Our target is the sakacin A production response regulator from Streptococcus, or possibly a single domain of it. The site we are looking at is a largely hydrophobic surface, built from strands and helices, with loops and a few charged side chains alongside.

Here is the target sequence: MQQNQAERVSQWMNQSQLCRPHFWCYFRLPSDDLDDSALAIRLYGESDNFGISVEVSFVERRRSENSLEKQNKVLNLLPFGAMYYFVQKNGISFKMDATEENRKSLLKQVKSGEVRKVLVKQDIPIETDHSLEQLIDDLLKSFDELLPFYKETKK

And here is the starting minibinder, 71 residues long: SSSLLRADFLSRGLLIYAGYVYFRVGNPEGGRRYLEEIEEYLKRAAEEEPDEEARRILEEALEILRRLKRR

Co-folded model of the target and the binder:
């Protein structure tokens, strides 16, 4: 127990130093299948443009047709705020503004099979003068805004 | 429940920020103050959390933060 906790602390610091673009965590309710959609946090950027991206996504392990169908239910809700879509089409992933026009277009393209996967994401930039109070507010706001999209994937 | 998910999200989000602040600030005193603020927040959050499992998640995050501060 104590040895395991020491290793976790060390791993956290190394991940912060070594894995900026690759650090991520997934958050699920205990009742969720591991293949289902989750809330996730990813670090993004480089030393002078750094932040936290919050998203609704899932970990793909093998063929995941059921998981993809559930994930794409994020399109059932109207987007708002600083949300954006991250779209996988023809093996390429790219950002799209989360507008009503784009939501309707993506719904058609998912039905036709042109678009494989749609994530919804929101970014929290971390600046040198970012107070802890502001960070907590930004994290909780992002959680509150994305939680309905996470829940929609469970329907 | 959403309470467990919220606790896990907040605690790990703050630990990611703590790690970033610690390395990015490059100032031991400035970094220590940010880590102390996060520690006080997590301590209060754990004390006020009625759900035992959510409280345990917050307490684990608090322990991790305390180990970061000793480095």

The binder has three helices, and the first makes most of the contact. Its Leu5 and Phe9 lie against the target's Phe27 and Phe143, while farther along, its Tyr20 meets the target's Phe50 and Ile126. Every structure is computed, and every effect on binding is a judgment drawn from a model's assessment of the interface, with nothing measured. Each variant is built on the best design so far, and swaps always refer to binder residues.

We begin in helix 1 with p.Ser2Glu/p.Arg12Ser. Ser2 grazes the target's Phe143, Leu147 and Lys151, and Arg12 rests on its Cys25 and Phe27. Predicted affinity increases, so we keep both swaps. Glu2 now lies against target Leu147 and forms a salt bridge with Lys151, while Ser12 retains the Phe27 contact. Binder Asp8 also pairs with target Arg8. Better charge matching may explain the gain, though we cannot divide the credit.

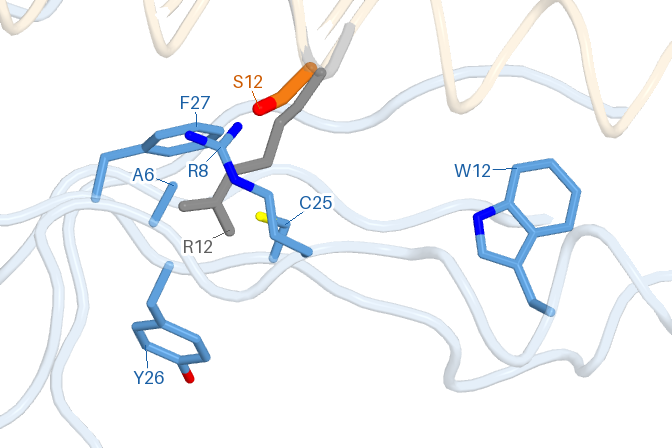
Here is p.Arg12Ser, with the old side chain gray, the new one orange, and target residues including Arg8, Cys25 and Phe27 blue. In every panel, a dashed line is a polar contact in that particular model; some don't hold up in repeat predictions, and the text doesn't count them.

Next comes p.Asp8Glu/p.Leu15Ile. Asp8 holds that salt bridge and touches target Phe27, while Leu15 just brushes target Trp12. The pair is predicted to be severely damaging. The binder can no longer be placed reliably, leaving no new contacts to inspect. Glutamate keeps the charge, but perhaps its extra length fits poorly here.

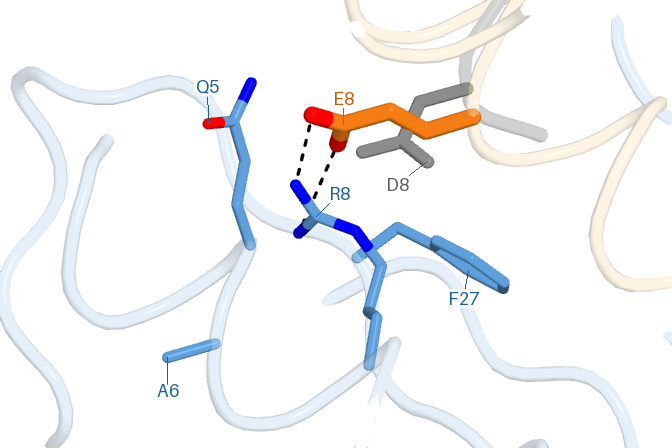
The p.Asp8Glu swap is shown with target Gln5, Ala6, Arg8 and Phe27.

With p.Phe9Ile/p.Tyr20Trp we change two aromatics in helix 1. Phe9 sits among the target's Phe27, Ile41, Val54, Leu139 and Phe143, and Tyr20 leans on its Phe50. Predicted affinity decreases sharply, and no dependable bound arrangement emerges. Isoleucine may underfill the hydrophobic pocket, tryptophan may crowd its neighbours, or both.

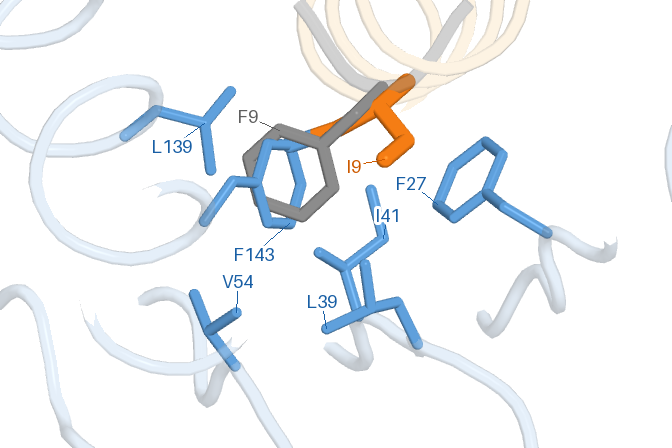
Target Phe27, Ile41, Val54, Leu139 and Phe143 appear around p.Phe9Ile.

Now consider p.Leu15Ile/p.Arg24Met. Leu15 has its light contact with target Trp12, and Arg24, near the end of helix 1, lies against target Cys19. This variant is predicted to bind more weakly. Ile15 settles onto Trp12, and Met24 meets target Pro21. Both find partners, so the contacts offer little explanation, though losing arginine's polar tip may matter.

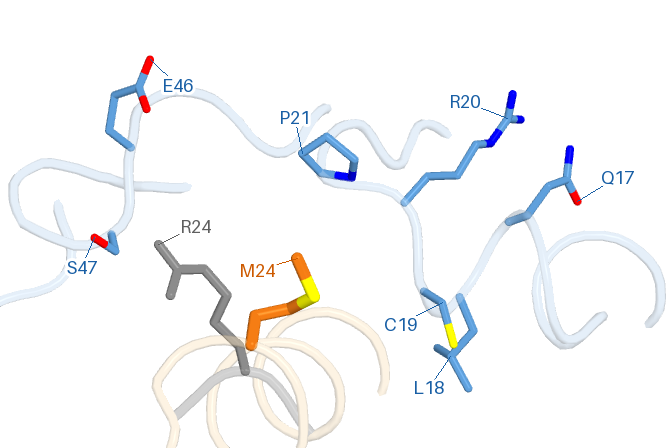
We see p.Arg24Met with target Cys19, Pro21, Glu46 and Ser47.

The other helices come into play with p.Tyr34Leu/p.Ile57Phe. Tyr34, in helix 2, touches target Leu132 and hydrogen bonds to its backbone. Ile57, in helix 3, skims target Gln5 and Arg8. The modelled interface deteriorates. Phe57 rests on Arg8, but Leu34 has no lasting partner, which suggests that the new contact does not repay the loss of tyrosine's ring and hydroxyl.

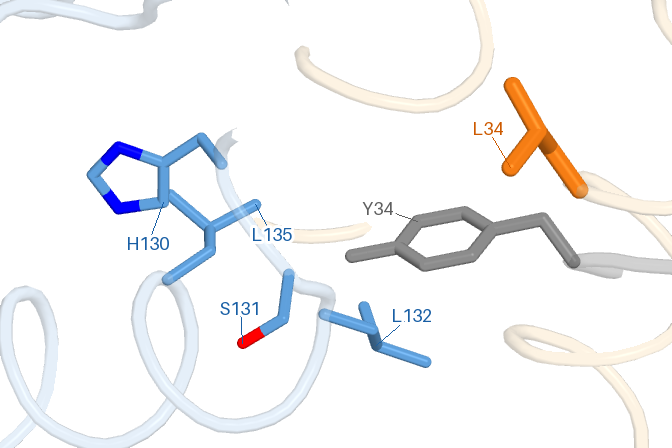
This view places p.Tyr34Leu beside target His130, Ser131, Leu132 and Leu135.

Back in helix 1, we have p.Glu2Val/p.Leu5Met. Glu2 contacts target Leu147 and pairs with Lys151, while Leu5 nestles among the target's Phe27, Arg28, Leu39, Phe143 and Tyr150. Together the swaps are expected to enhance affinity, and both go forward. Val2 trades the salt bridge for contact with Phe143. Met5 keeps leucine's partners and adds target Leu29 and Leu147. Broader hydrophobic packing, which a long, flexible methionine allows, plausibly outweighs the lost charge pair.

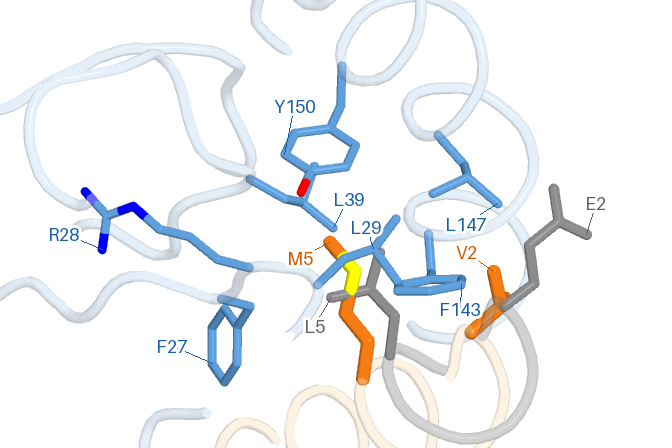
Both p.Leu5Met and p.Glu2Val are drawn with target Phe27, Leu29, Phe143, Leu147 and Tyr150.

What about p.Leu14Met/p.Tyr20Phe? Leu14 lies on target Ile136. Tyr20 contacts target Phe50 and Ile126 and, in the current model, hydrogen bonds to the backbone of Ser47. The variant is predicted to bind far more weakly, with no trustworthy placement. Phenylalanine lacks the hydroxyl for that bond, a likely cost, although Met14 could contribute too.

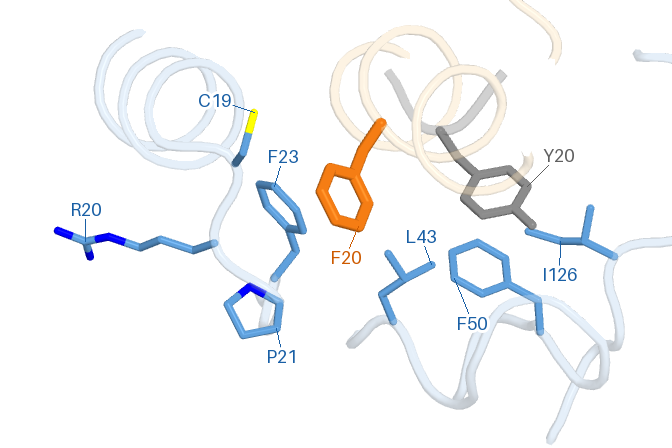
Target Phe23, Leu43, Phe50 and Ile126 accompany p.Tyr20Phe.

Take p.Arg6Val/p.Glu37Asp. Arg6 stretches across the target's Leu140 and Phe143 and forms a salt bridge with its Asp144, whereas Glu37, in helix 2, hardly reaches target Leu132. Predicted affinity decreases steeply, and the binder's position becomes uncertain. Arginine offers both a hydrocarbon stem and a positive tip, and a short, neutral valine probably cannot replace that combination.

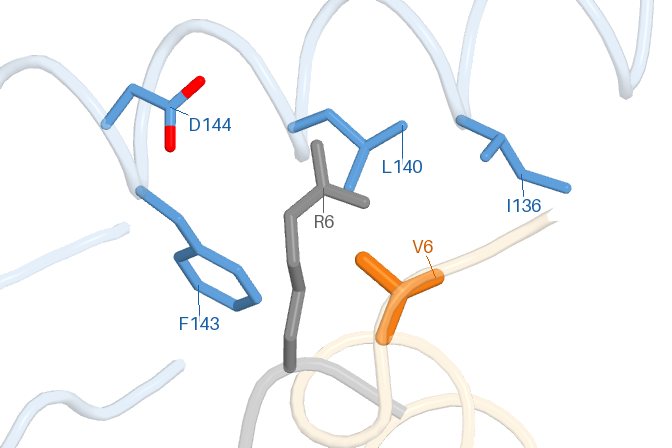
Here p.Arg6Val appears with target Ile136, Leu140, Phe143 and Asp144.

In p.Val2Thr/p.Leu10Ala, the outgoing Val2 touches target Phe143, and Leu10 covers target Ile136, Leu139 and Leu140. These swaps are expected to reduce affinity greatly. No convincing complex forms in the model. Both remove nonpolar surface, so poorer coverage of that hydrophobic target helix is a reasonable explanation.

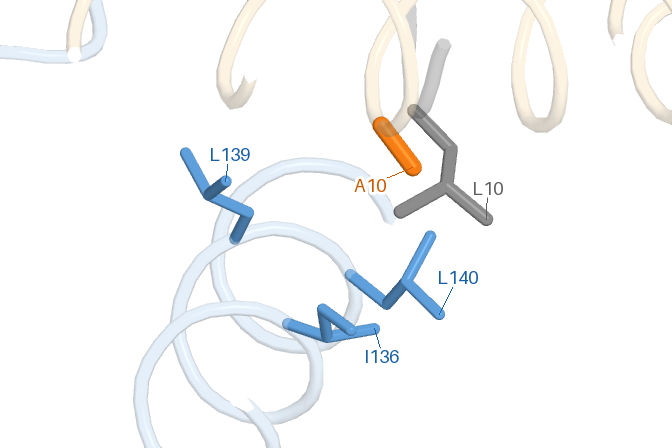
The p.Leu10Ala swap is drawn with target Ile136, Leu139 and Leu140.

We turn to p.Leu15Ile/p.Gly31Tyr. Leu15 currently rests on target Val9, and Gly31, in helix 2, has no regular partner. The combination is predicted to be advantageous and becomes the best design so far. Yet Ile15 only grazes target Val9 and Trp12, and Tyr31 makes no lasting contact. Elsewhere, binder Tyr17 gains target Ile52 and binder Tyr20 bonds to the backbone of target Tyr44, while binder Tyr34 loses a backbone bond. The benefit may be indirect, perhaps a shift in how the helices sit. Since Ile15 also appears in two rejected variants, we cannot call it helpful by itself.

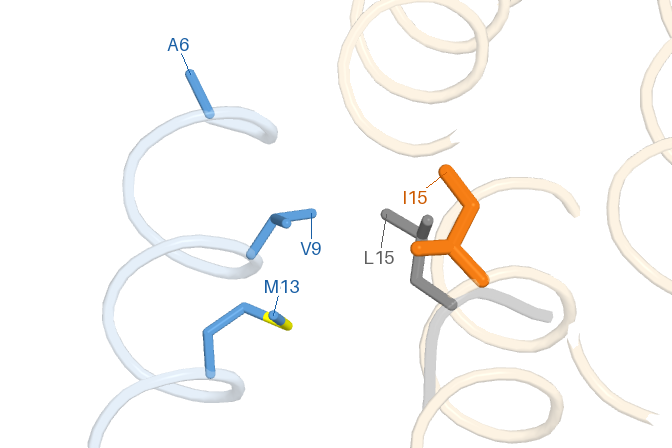
We see p.Leu15Ile alongside target Ala6, Val9 and Met13.

Our next variant is p.Phe9Pro/p.Leu68Val. Phe9 fills its pocket between the target's strands and helix, and Leu68, in helix 3, touches target Val9. The modelled interface deteriorates drastically, leaving no reliable docking. Proline removes the aromatic ring and tends to break helices, which makes it the likelier cause.

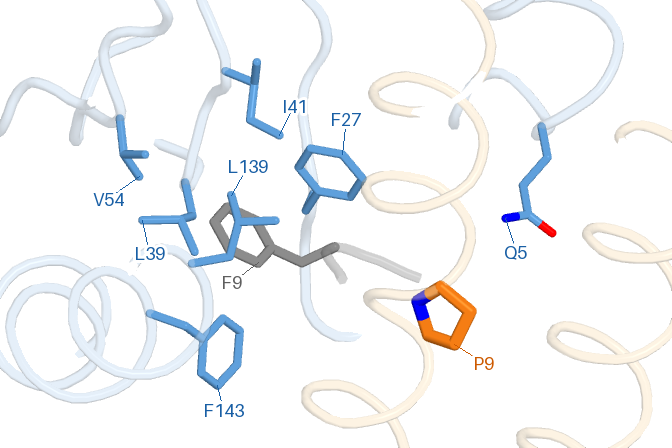
With the variant laid onto the earlier design's pose, p.Phe9Pro appears among target Phe27, Leu39, Ile41, Val54, Leu139 and Phe143.

Then we have p.Ser11Arg/p.Tyr20Phe. Ser11 hydrogen bonds to target Gln5. Tyr20 sits among target Trp12, Leu43, Phe50, Gly51 and Ile126, bonded to the backbone of Tyr44. Predicted affinity decreases markedly. Arg11 finds no stable partner, and Phe20 keeps Leu43, Phe50 and Ile126 but lacks the backbone bond. Both variants carrying Phe20 fare badly, which points to the hydroxyl, although neither tests it alone.

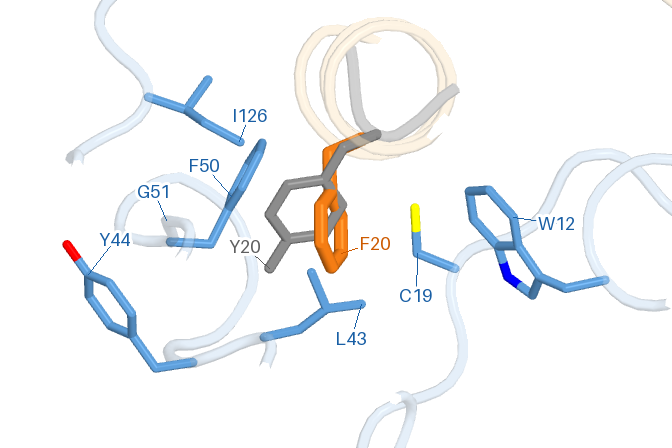
This view shows p.Tyr20Phe with target Trp12, Leu43, Tyr44, Phe50 and Ile126.

Consider p.Val25Thr/p.Ile57Val. Val25, at the end of helix 1, makes no consistent contact, and Ile57 just reaches target Gln5. This variant is predicted to bind more tightly, so both swaps stay. Thr25 lies against target Phe50, while Val57 has no persistent partner. The added packing may help, but binder Tyr17 loses target Ile52 and binder Ser12 loses a hydrogen bond to target Arg8, so the contacts explain the gain only partly.

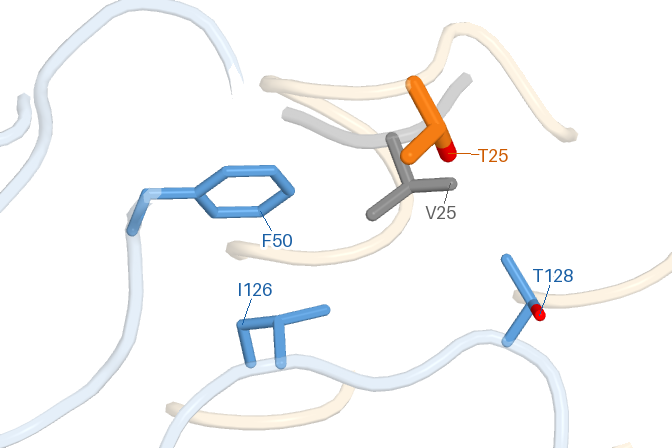
Target Phe50, Ile126 and Thr128 are drawn with p.Val25Thr.

Now p.Arg6Val/p.Arg24Met replaces two arginines. Arg6 still spans target Leu140 and Phe143 and pairs with Asp144. Arg24 now touches target Phe50 and hydrogen bonds to the backbones of Glu46 and Ser47. The swaps are predicted to be highly damaging, and the binder finds no dependable seat. Each has already appeared in a rejected variant, consistent with both arginines supplying polar anchors that nonpolar side chains cannot.

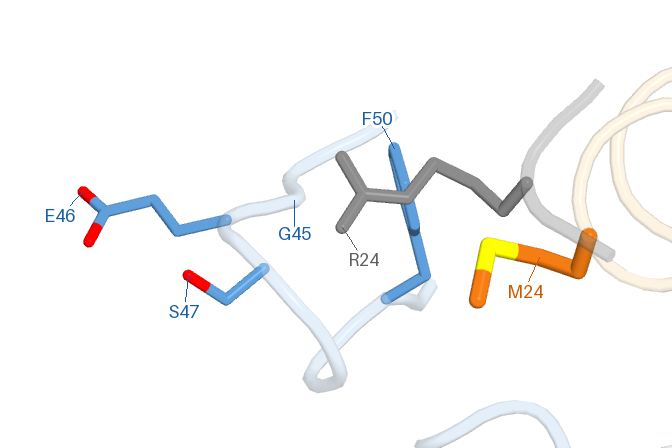
Here is p.Arg24Met beside target Gly45, Glu46, Ser47 and Phe50.

With p.Tyr31Gln/p.Glu60Asn we return to helices 2 and 3. Tyr31 lightly brushes target Met13, and Glu60 has no regular partner. The pair is expected to reduce affinity substantially. Gln31 makes no lasting contact, Asn60 grazes target Ala6, and binder Glu37 leaves target Leu132. Such small changes do not explain so large a loss. An effect on the binder's own fold is possible, since asparagine favors helices less than glutamate does.

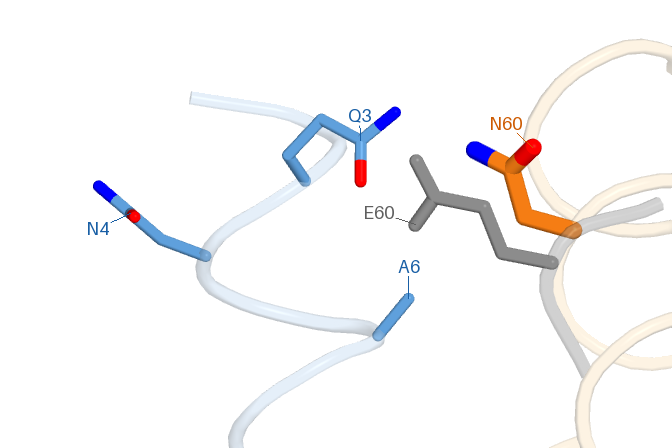
The p.Glu60Asn swap appears with target Gln3, Asn4 and Ala6.

Next is p.Leu4Asn/p.Arg33Asp. Leu4, in helix 1, skims target Pro30, and Arg33, in helix 2, skims target Thr128. Predicted affinity decreases by a wide margin. Neither new residue holds a contact. Binder Ile15 leaves target Val9, and binder Tyr34 gains target Leu135 but loses its bond to the backbone of His130. Perhaps these short polar residues unsettle their helices and shift the interface.

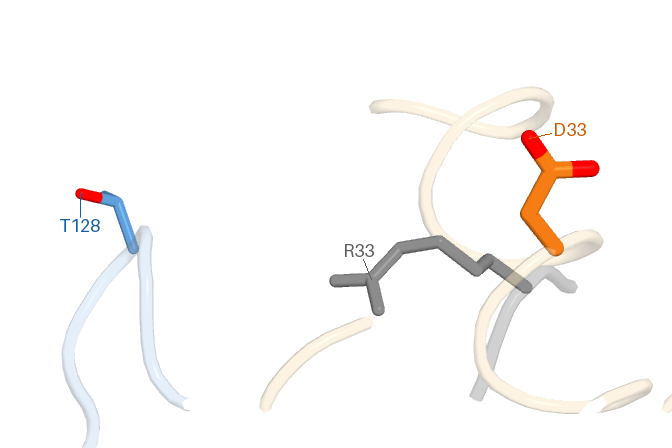
We see p.Arg33Asp together with target Thr128.

In p.Ile16Phe/p.Tyr41Glu, we replace Ile16, which lies on target Trp12, and Tyr41, which meets target Ile136 from helix 2. The modelled interface deteriorates. Phe16 adds target Phe23 and Cys25, and Glu41 touches target Leu132 and Ile136. However, binder Tyr17 and Tyr34 lose their hydrogen bonds to the target loop bearing Glu127 and His130. Those losses, or a charge placed against hydrophobic residues, may outweigh the extra packing.

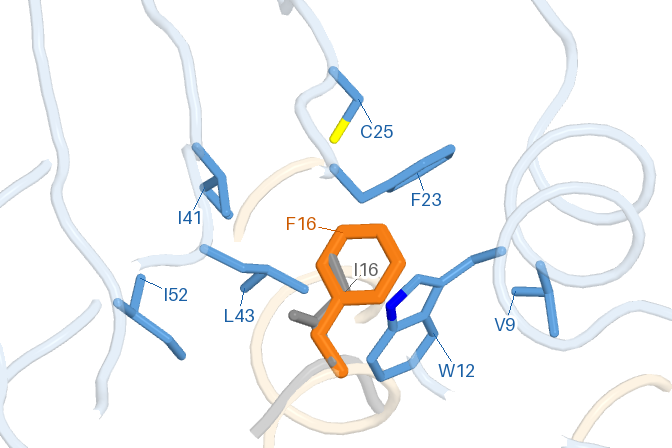
Target Trp12, Phe23, Cys25, Ile41 and Leu43 are shown with p.Ile16Phe.

Now take p.Asp8Lys/p.Tyr20Gly. Asp8 rests on target Phe27, while Tyr20 contacts target Leu43, Phe50, Gly51 and Ile126 and bonds to the backbone of Tyr44. The variant is predicted to bind much more weakly. Lys8 still touches Phe27, but Gly20 scarcely reaches Leu43 and Phe50, and binder Tyr34 loses its bond to target His130. Removing the whole tyrosine side chain probably leaves a gap, and a positive charge near target Arg8 may add to the cost.

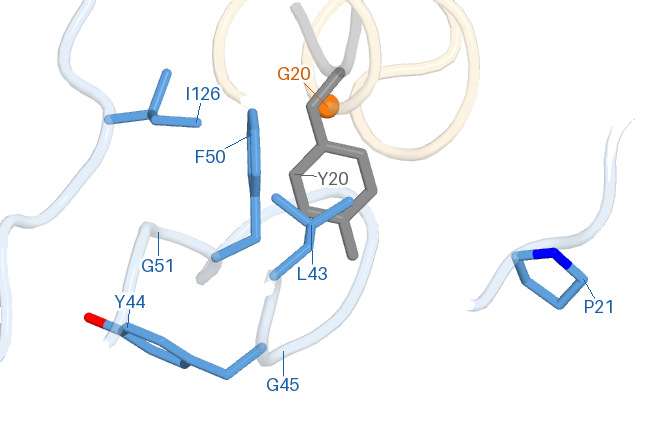
This view shows p.Tyr20Gly with target Leu43, Tyr44, Phe50, Gly51 and Ile126.

The best design overall is therefore p.Ser2Val/p.Leu5Met/p.Arg12Ser/p.Leu15Ile/p.Val25Thr/p.Gly31Tyr/p.Ile57Val. It is predicted to bind far more tightly than the starting design, and its interface is modelled with confidence.

Here is its sequence: SVSLMRADFLSSGLIIYAGYVYFRTGNPEGYRRYLEEIEEYLKRAAEEEPDEEARRVLEEALEILRRLKRR

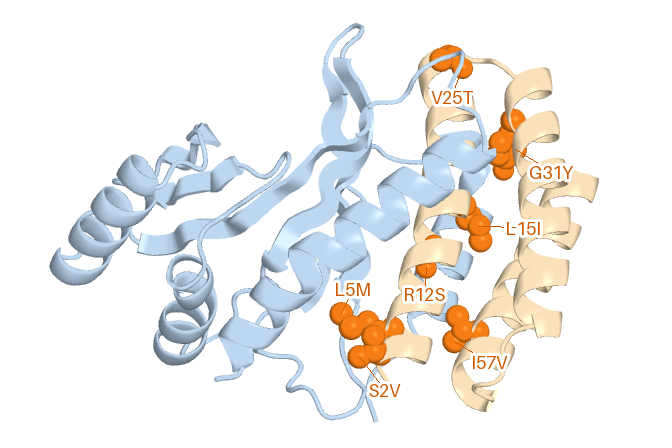
The whole final complex shows the target in pale blue and the binder in pale orange, with side chains that differ from the start as orange spheres.

So what does this target want? Because the swaps come in pairs, our reading of any single position is an inference. The predictions favor a binder whose first helix presents a long hydrophobic face: valine at 2 against target Phe143, methionine at 5 reaching target Leu29 and Leu147, phenylalanine at 9 in the pocket by target Ile41 and Val54, and leucines at 10 and 14 over target Ile136 and Leu139.

They also favor polar anchors along that face. Binder Arg6 pairs with target Asp144, and binder Tyr17, Arg24 and Tyr34 hydrogen bond to the target's backbone. Binder position 20 appears to need tyrosine, with its ring against target Phe50 and its hydroxyl available to the backbone nearby.

Finally, the predictions argue against shrinking the hydrophobic anchors, putting proline in helix 1, replacing binder Asp8, making binder Arg6 or Arg24 nonpolar, or placing an acid at binder position 41. Even positions with little direct contact deserve care, and additional contacts alone do not guarantee higher predicted affinity.